# Side-chain swaps in an antibody Fv against PDS5

The target was an arthropod sequence from sister chromatid cohesion protein PDS5 homolog A-A-like.

Target sequence: MGRGDNLTILYPSGCREITEDLSPDELIRRLKTLAHTLQSMGQDDEAYKEYIPLAMHIADEFFLSYSSRDVQLLIACCIADVLRVYAPDAPYKDPQQVKNLFLFLIRQLGGLKDPKDPAFKRYFYLLENLAYVKSFNMCFELEDSQEMCRHPRALHSGGARHL

Starting Fv, numbered sequentially along each chain: VH: EVQLVESGGGLVQPDGSLRLSCAVSGYNSGLVTIYNWIRQTPGKGLEWVASVLLDISKAYNPSVKGRITISRDGSKNTFYLQMNSLRAEDTAVYYCAKWLTGLGAIKEAVWGQGTLVTVSS VL: DIQLTQSPSSLSASVGDRVTITCRASKSVSFYGVNKLNWYQQKPGRAPKLLIYAASKLQSGVPSRFSGSGSGTDFTLTISSLQPEDFATYYCQQWDGPPYTFGQGTKVEIK

Backbone model:
């Protein structure tokens, strides 16, 4: 009888849809635009209520486990911007999802090991962005007496966290 | 308040070695830290020598790569510059500096007083 | 590598003068809409002092007669009314990525 409305994910102006059927190059182009747009956003509660479905969508396992490191890094930057903008609240409420996202984000910081990496500036942006999020503050404020997860060097070779 | 104090400068012969130390005191909150050595020759400008990002990665000016090593001992709140195979052009005042960064900006830059290194025969 | 060229290398000025110093980068130092360019003041025998960060933002405690402008590759430091304590050497610095680089400096001397 009736046709249900298709649920669509609202994107900020200028951002194109992020879908699983995009080629890697097109996904990267669209994620770069999304990351740039999210980076420029302030903490206006009204604007961000509209983007909760987007925040959940980009945190899907398909994107977190994507084979391209550039896609993973751009997803990480987008998630970090979401966390910054929504602080002190977060759209991610499930404790297991929160744990998985934390480990995903920390794993990405391993890219900081090589300052000659073409992506180094983007890894550095990720680090700076996470440092403003209260749940990560202790990991970045303490200057060396801390556990492995607070020192990205602990993500180096020989572990399951290393690429 | 954050303070940096250099030590270990002095007179050294060409091809010699010297280790500079920078003691860091004070506390920062919510900012990413880059630890730096920056040198200055008399009558010349400032030249970045080396940096360490937290304990993660090190970067060097190409002019000193292979002869100079930056390191950090967080348990002592100290970072170092090991200089080997020193040349006359390495004669300079060496500053340690701590950059406190956030979202693309250096929000605060704290410098030590400088320590003189003289390479002469 | 990003080279910074300051102009002029030195200048002589009187108290009350408007002083303009330029810094030109060999490549854009802008990333995610932030210009990663700083200005420092250094007096003889002292460590440099940060004046301006992100090309145009005034560091706390720096007098409002100092201002910075520009984006991408072309930047300007302006002192609107030079004071006796402003006779110093001024440096621009980029930190878009290592190797981090400074301009060669601009010495501002009393006329």
């Amino acid at each position: 009888m009736g046709r249900g409305d298709n649920l669509t994910i609202l994107y900020p102006s200028g951002c194109r849809e992020i879908t699983e059927d995009l080629s890697p190059d097109e996904l990267i182009r669209r994620l770069k635009t999304l990351a740039h747009t999210l980076q420029s956003m302030g903490q206006d509660d009204e604007a961000y209520k509209e983007y909760i479905p987007l925040a959940m969508h980009i945190a899907d396992e398909f994107f977190l486990s994507y084979s391209s490191r550039d896609v993973q890094l751009l997803i990480a930057c987008c998630i970090a911007d979401v966390l910054r903008v929504y602080a002190p609240d977060a759209p991610y409420k499930d404790p297991q999802q929160v744990k998985n996202l934390f480990l995903f984000l920390i794993r990405q910081l391993g890219g900081l090991k090589d300052p000659k990496d073409p992506a180094f500036k983007r890894y550095f942006y990720l680090l700076e962005n996470l440092a403003y999020v209260k749940s990560f503050n202790m990991c970045f404020e303490l200057e060396d007496s801390q556990e492995m997860c607070r020192h990205p060097r602990a993500l180096h070779s020989g572990g399951a966290r290393h690429l | 308040e954050v303070q940096l104090v250099e030590s270990g400068g002095g007179l050294v012969q060409p091809d010699g070695s010297l280790r500079l130390s920078c003691a860091v005191s004070g506390y920062n909150s919510g900012l990413v830290t880059i630890y730096n050595w920056i040198r200055q020759t008399p009558g010349k400008g400032l030249e970045w020598v080396a940096s360490v990002l937290l304990d993660i990665s090190k970067a060097y000016n190409p002019s000193v790569k292979g002869r100079i090593t930056i390191s950090r001992d967080g348990s002592k709140n100290t970072f170092y510059l090991q200089m080997n195979s020193l040349r006359a052009e390495d004669t300079a005042v060496y500053y340690c500096a701590k950059w406190l960064t956030g979202l693309g900006a250096i929000k605060e830059a704290v410098w030590g007083q400088g320590t003189l290194v003289t390479v002469s025969s | 590598d990003i080279q910074l060229t300051q102009s002029p290398s030195s200048l002589s000025a009187s108290v009350g003068d408007r002083v303009t110093i330029t810094c030109r980068a060999s490549k854009s130092v802008s990333f995610y809409g932030v210009n990663k360019l700083n200005w420092y003041q250094q007096k003889p025998g002292r460590a440099p002092k940060l004046l301006i960060y992100a090309a145009s933002k005034l560091q706390s405690g720096v007098p409002s007669r100092f201002s910075g402008s520009g984006s991408g590759t072309d930047f300007t430091l302006t002192i609107s009314s030079l004071q006796p304590e402003d006779f110093a050497t001024y440096y621009c610095q980029q930190w878009d990525g290592p190797p981090y680089t400074f301009g060669q400096g601009t010495k501002v001397e009393i006329k």

All structures and outcomes here were predicted by a structural model, and none was verified by measurement.

## Heavy Tyr27→Arg

Carrying heavy Tyr27→Arg, the binder formed a predicted interaction with the target that roughly matched that of the starting design. The tyrosine had only grazed target Glu141, and the arginine only grazed target Glu143 and Asp144. A positive charge beside acidic residues looked attractive, but no salt bridge formed, and the swap was dropped.

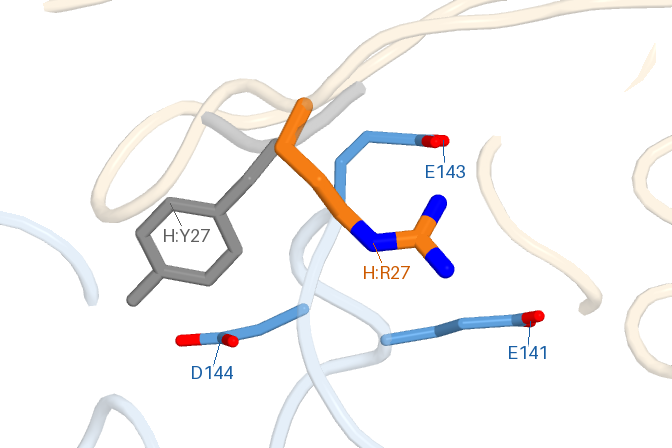
Heavy Tyr27→Arg, with the old side chain in gray, the new one in orange, and target Glu141, Glu143 and Asp144 in blue. The close-ups each come from a single predicted structure, whose polar contacts are dashed; the text counts only contacts that most of the models share.

## Heavy Thr101→Lys

The heavy Thr101→Lys variant's engagement with the target likely faded sharply. In CDR-H3, the threonine had hydrogen-bonded to target Glu128. With lysine, the model could not place the binder reliably. Although its charge complemented the glutamate, the long side chain may not have fitted where a compact hydroxyl had. Threonine stayed.

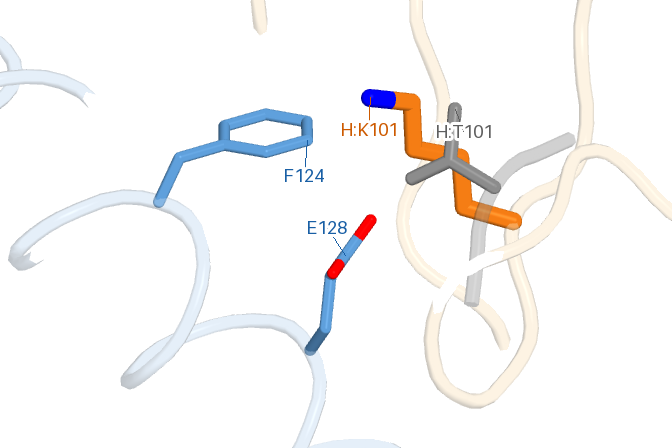
Heavy Thr101→Lys beside target Phe124 and Glu128.

## Heavy Gly30→Asn

All told, the heavy Gly30→Asn variant was predicted to bind the target much as before. This CDR-H1 position lost its backbone hydrogen bond to target Glu141 and merely brushed target Ala131, while heavy Ser57 gained contact with target Pro115. Perhaps loss and gain cancelled, or neither mattered much. Glycine was retained.

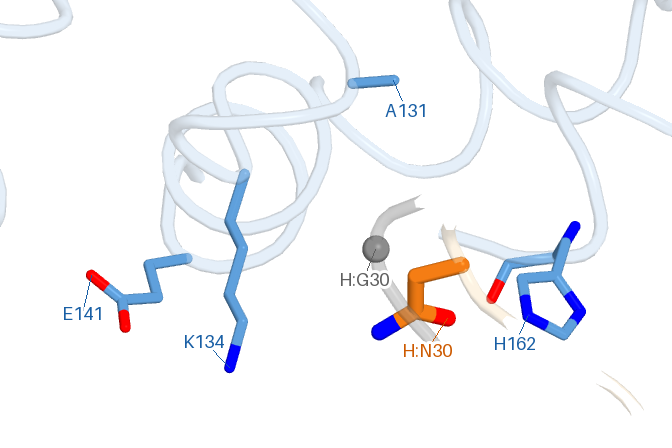
Heavy Gly30→Asn with target Ala131, Lys134, Glu141 and His162.

## Heavy Tyr27→Trp/Thr101→Pro

With heavy Tyr27→Trp/Thr101→Pro, the computed affinity of the binder for the target fell steeply. No dependable bound arrangement emerged, and both swaps were discarded. Proline lacked the hydroxyl that had bonded to target Glu128 and would also have constrained the loop. Since heavy Tyr27 had hardly touched the target, proline was the likelier cause, though neither swap was tested alone.

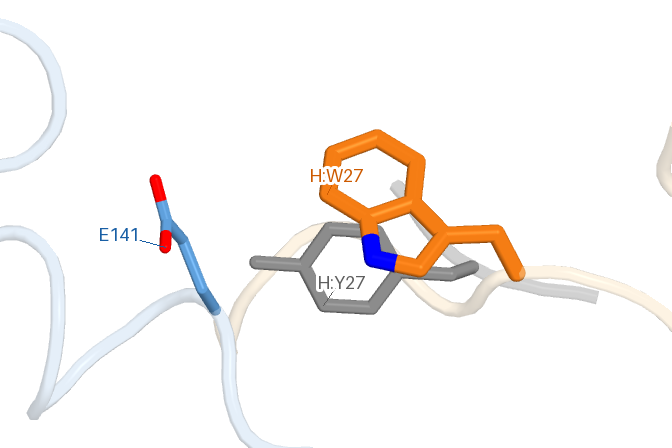
Heavy Tyr27→Trp near target Glu141, with the variant laid onto the earlier design's pose.

## Heavy Ala105→Val

There was reason to expect that heavy Ala105→Val made binding neither stronger nor weaker. Both side chains made only glancing contact with target Glu128, so the added bulk in CDR-H3 found nothing new to cover. Heavy Lys65 no longer sat near the like charge of target Lys116, without evident benefit. Alanine stayed.

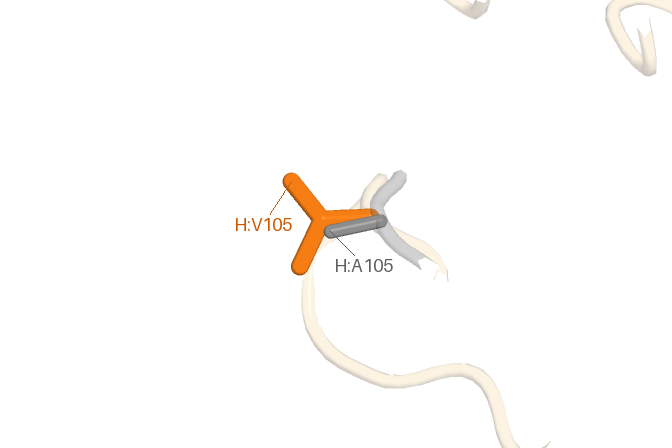
Heavy Ala105→Val, with no target residue close enough to draw.

## Heavy Ser29→Phe/Gly102→Arg

In terms of predicted binding, heavy Ser29→Phe/Gly102→Arg made the binder superior to the best design so far, which was still the original. In CDR-H1, phenylalanine gave up serine's hydrogen bond to target Glu141 and only skimmed target Ser135 and Arg153. In CDR-H3, arginine preserved the backbone hydrogen bond to target Glu128 and lay against target Tyr132, offering the ring a surface that glycine lacked.

The binder also shifted, bringing heavy Leu103 onto target Tyr125 and moving light Tyr32 from that residue to target His36. The new packing plausibly helped, but neither swap could take the credit alone. Both were carried forward.

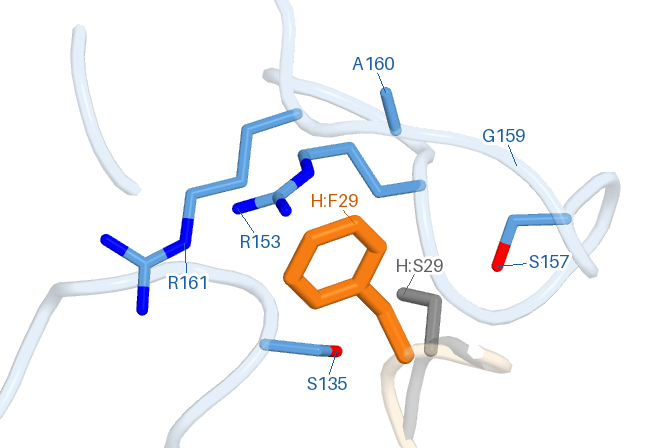
Heavy Ser29→Phe near target Ser135, Arg153 and Arg161, with the old binder laid onto the new pose.

## Light Tyr32→Thr

Carrying light Tyr32→Thr, the binder formed a stronger modelled interaction than the best design so far. The CDR-L1 tyrosine had rested against target His36 and Arg122 and hydrogen-bonded to the latter. Threonine instead hydrogen-bonded to target Gln39. A small polar side chain may have let the loop settle more comfortably against this helix, despite the lost aromatic surface. The swap was kept.

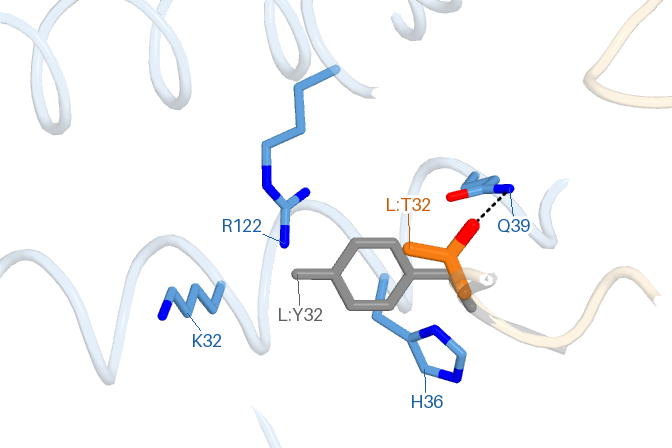
Light Tyr32→Thr with target Lys32, His36, Gln39 and Arg122.

## Heavy Leu103→Ile/light Asp96→Gln

The heavy Leu103→Ile/light Asp96→Gln variant's predicted engagement with the target faded greatly. As the binder shifted, isoleucine retained contact with target Arg84 and the backbone bond to target Glu128, but left target Tyr125 for Asn129. In CDR-L3, glutamine still touched target Lys121 but could not reproduce aspartate's salt bridge. Either the altered branching or the missing charge could have been responsible, and both swaps were dropped.

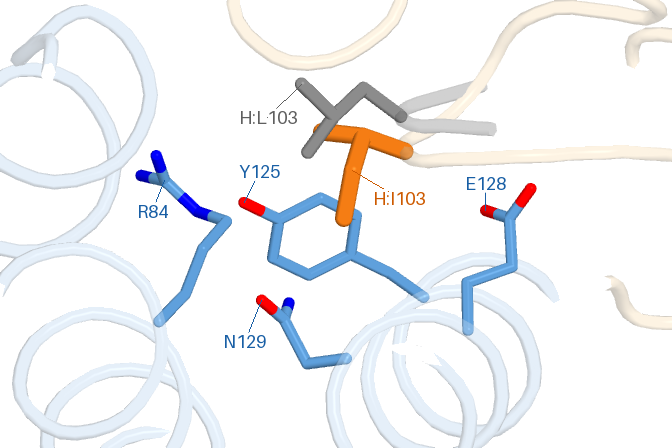
Heavy Leu103→Ile among target Arg84, Tyr125, Glu128 and Asn129.

## Heavy Gly104→Leu

All told, the heavy Gly104→Leu variant was predicted to bind more strongly than the best design so far. The backbone still bonded to target Glu128, and the new side chain reached target Tyr125. Covering that ring with a hydrophobic group probably helped. The binder also moved, and heavy Glu108 gained a salt bridge with target Arg161. Leucine was carried forward.

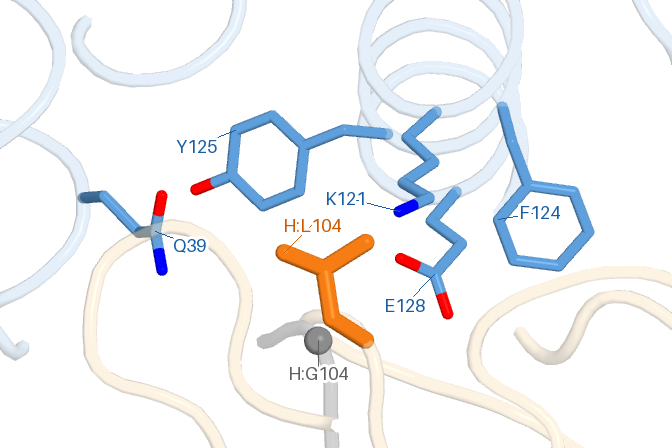
Heavy Gly104→Leu with target Phe124, Tyr125 and Glu128.

## Heavy Leu53→Tyr

With heavy Leu53→Tyr, the expected affinity stayed about where it was. This CDR-H2 residue exchanged target Phe124 and Leu127 for Pro115 and Phe120. In the shifted complex, heavy Ile56 met target Leu112 and heavy Ser57 met target Lys113 and Pro115, while heavy Glu108 lost its salt bridge. One set of contacts apparently replaced another of similar worth, so leucine remained.

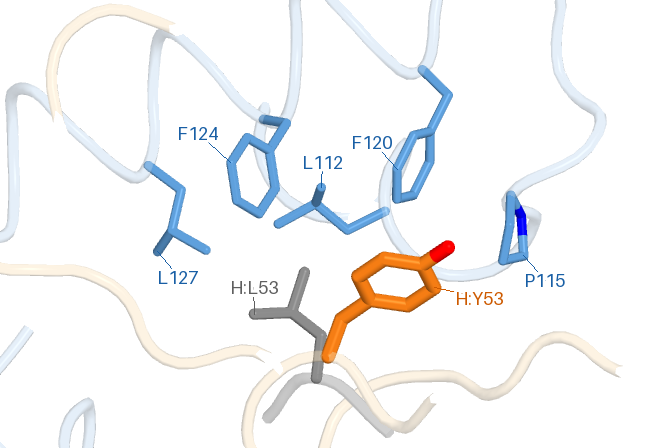
Heavy Leu53→Tyr among target Leu112, Pro115, Phe120, Phe124 and Leu127.

## Heavy Leu104→Gln/light Pro98→Arg

There was reason to expect that heavy Leu104→Gln/light Pro98→Arg made binding much weaker. Glutamine kept leucine's contacts and added a hydrogen bond to target Glu128, while arginine leaned on target Pro115, which proline had scarcely reached.

However, the binder shifted. Light Thr32 still touched target Gln39 but lost its hydrogen bonds there, and heavy Glu108 lost its salt bridge. The local gains may have been outweighed by these distant losses, or by the cost of stripping water from glutamine. The swaps' effects could not be separated, and neither was kept.

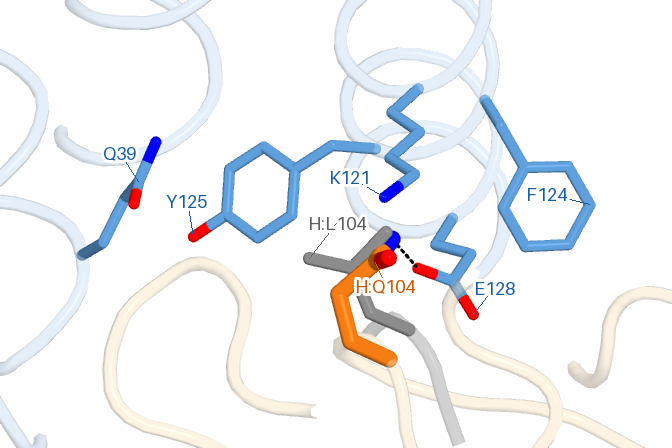
Heavy Leu104→Gln with target Gln39, Tyr125 and Glu128.

## Heavy Thr101→Asn

In terms of modelled binding, heavy Thr101→Asn made the binder far inferior to the best design so far. Threonine had both touched target Phe124 and hydrogen-bonded to target Glu128, whereas asparagine gave no trustworthy placement. Even a small polar substitute failed, suggesting that the site depended on threonine's particular arrangement of methyl and hydroxyl. Threonine stayed.

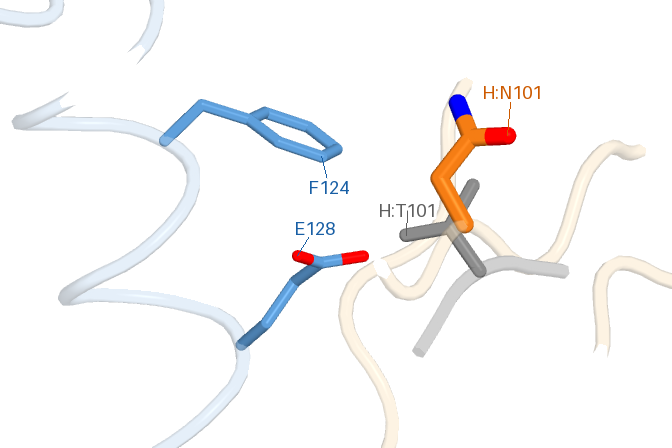
Heavy Thr101→Asn beside target Phe124 and Glu128, with the variant laid onto the earlier design's pose.

## Heavy Tyr27→Ile

Carrying heavy Tyr27→Ile, the binder formed a predicted interaction on a level with the best design so far. Neither residue held a lasting contact with the target, consistent with a peripheral position. The binder shifted and heavy Glu108 lost its salt bridge, at no apparent cost. The swap was not adopted.

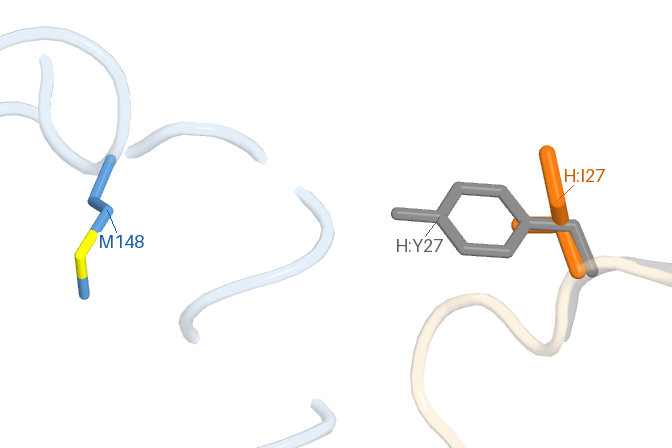
Heavy Tyr27→Ile with target Met148.

## Heavy Glu108→Lys

The heavy Glu108→Lys variant's computed engagement with the target remained steady. Reversing this CDR-H3 charge removed the salt bridge to target Arg161, and lysine found no stable partner. The bridge therefore seemed to contribute little, perhaps because water competed for both charges. Glutamate was retained.

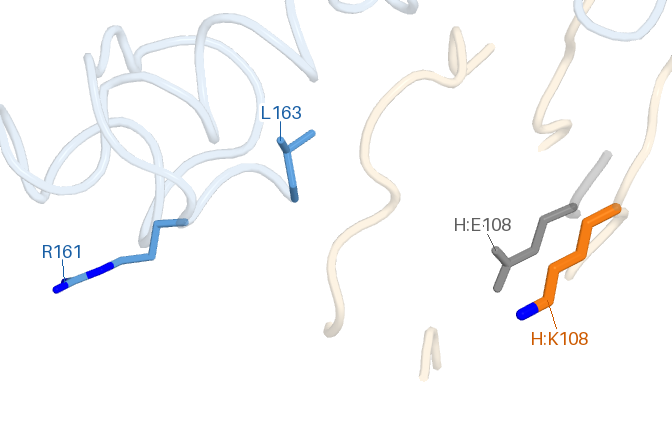
Heavy Glu108→Lys near target Arg161 and Leu163.

## The resulting design and what the predictions favored

The best design overall carried heavy Ser29→Phe/Gly102→Arg/Gly104→Leu and light Tyr32→Thr, and was predicted to bind far better than the starting Fv.

Final sequence: VH: EVQLVESGGGLVQPDGSLRLSCAVSGYNFGLVTIYNWIRQTPGKGLEWVASVLLDISKAYNPSVKGRITISRDGSKNTFYLQMNSLRAEDTAVYYCAKWLTRLLAIKEAVWGQGTLVTVSS VL: DIQLTQSPSSLSASVGDRVTITCRASKSVSFTGVNKLNWYQQKPGRAPKLLIYAASKLQSGVPSRFSGSGSGTDFTLTISSLQPEDFATYYCQQWDGPPYTFGQGTKVEIK

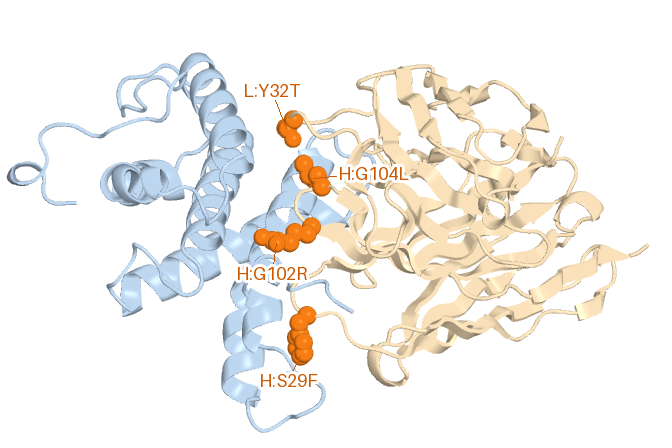
The whole final complex, with the target in pale blue, the binder in pale orange, and side chains that differ from the start as orange spheres.

The predictions favored a CDR-H3 anchored on target Glu128 through heavy Thr101 and the backbone of heavy residues 102 to 104. Around that anchor, they favored side chains covering the target's tyrosines: heavy Leu103 and Leu104 on Tyr125, and heavy Arg102 on Tyr132, although the arginine was only introduced together with heavy Phe29. Hydrophobic heavy Val32, Ile34, Leu53 and Leu54, with light Trp95, covered the patch at target Phe124 and Leu127. The preferred light chain offered a small hydroxyl residue at 32 for target Gln39 and an acid at 96 for target Lys121.

Above all, the predictions argued against replacing heavy Thr101. They also disfavored heavy Leu103→Ile/light Asp96→Gln and heavy Leu104→Gln/light Pro98→Arg, each as a pair. The single swaps tried at heavy 27, 30, 53, 105 and 108 were tolerated but brought no predicted gain.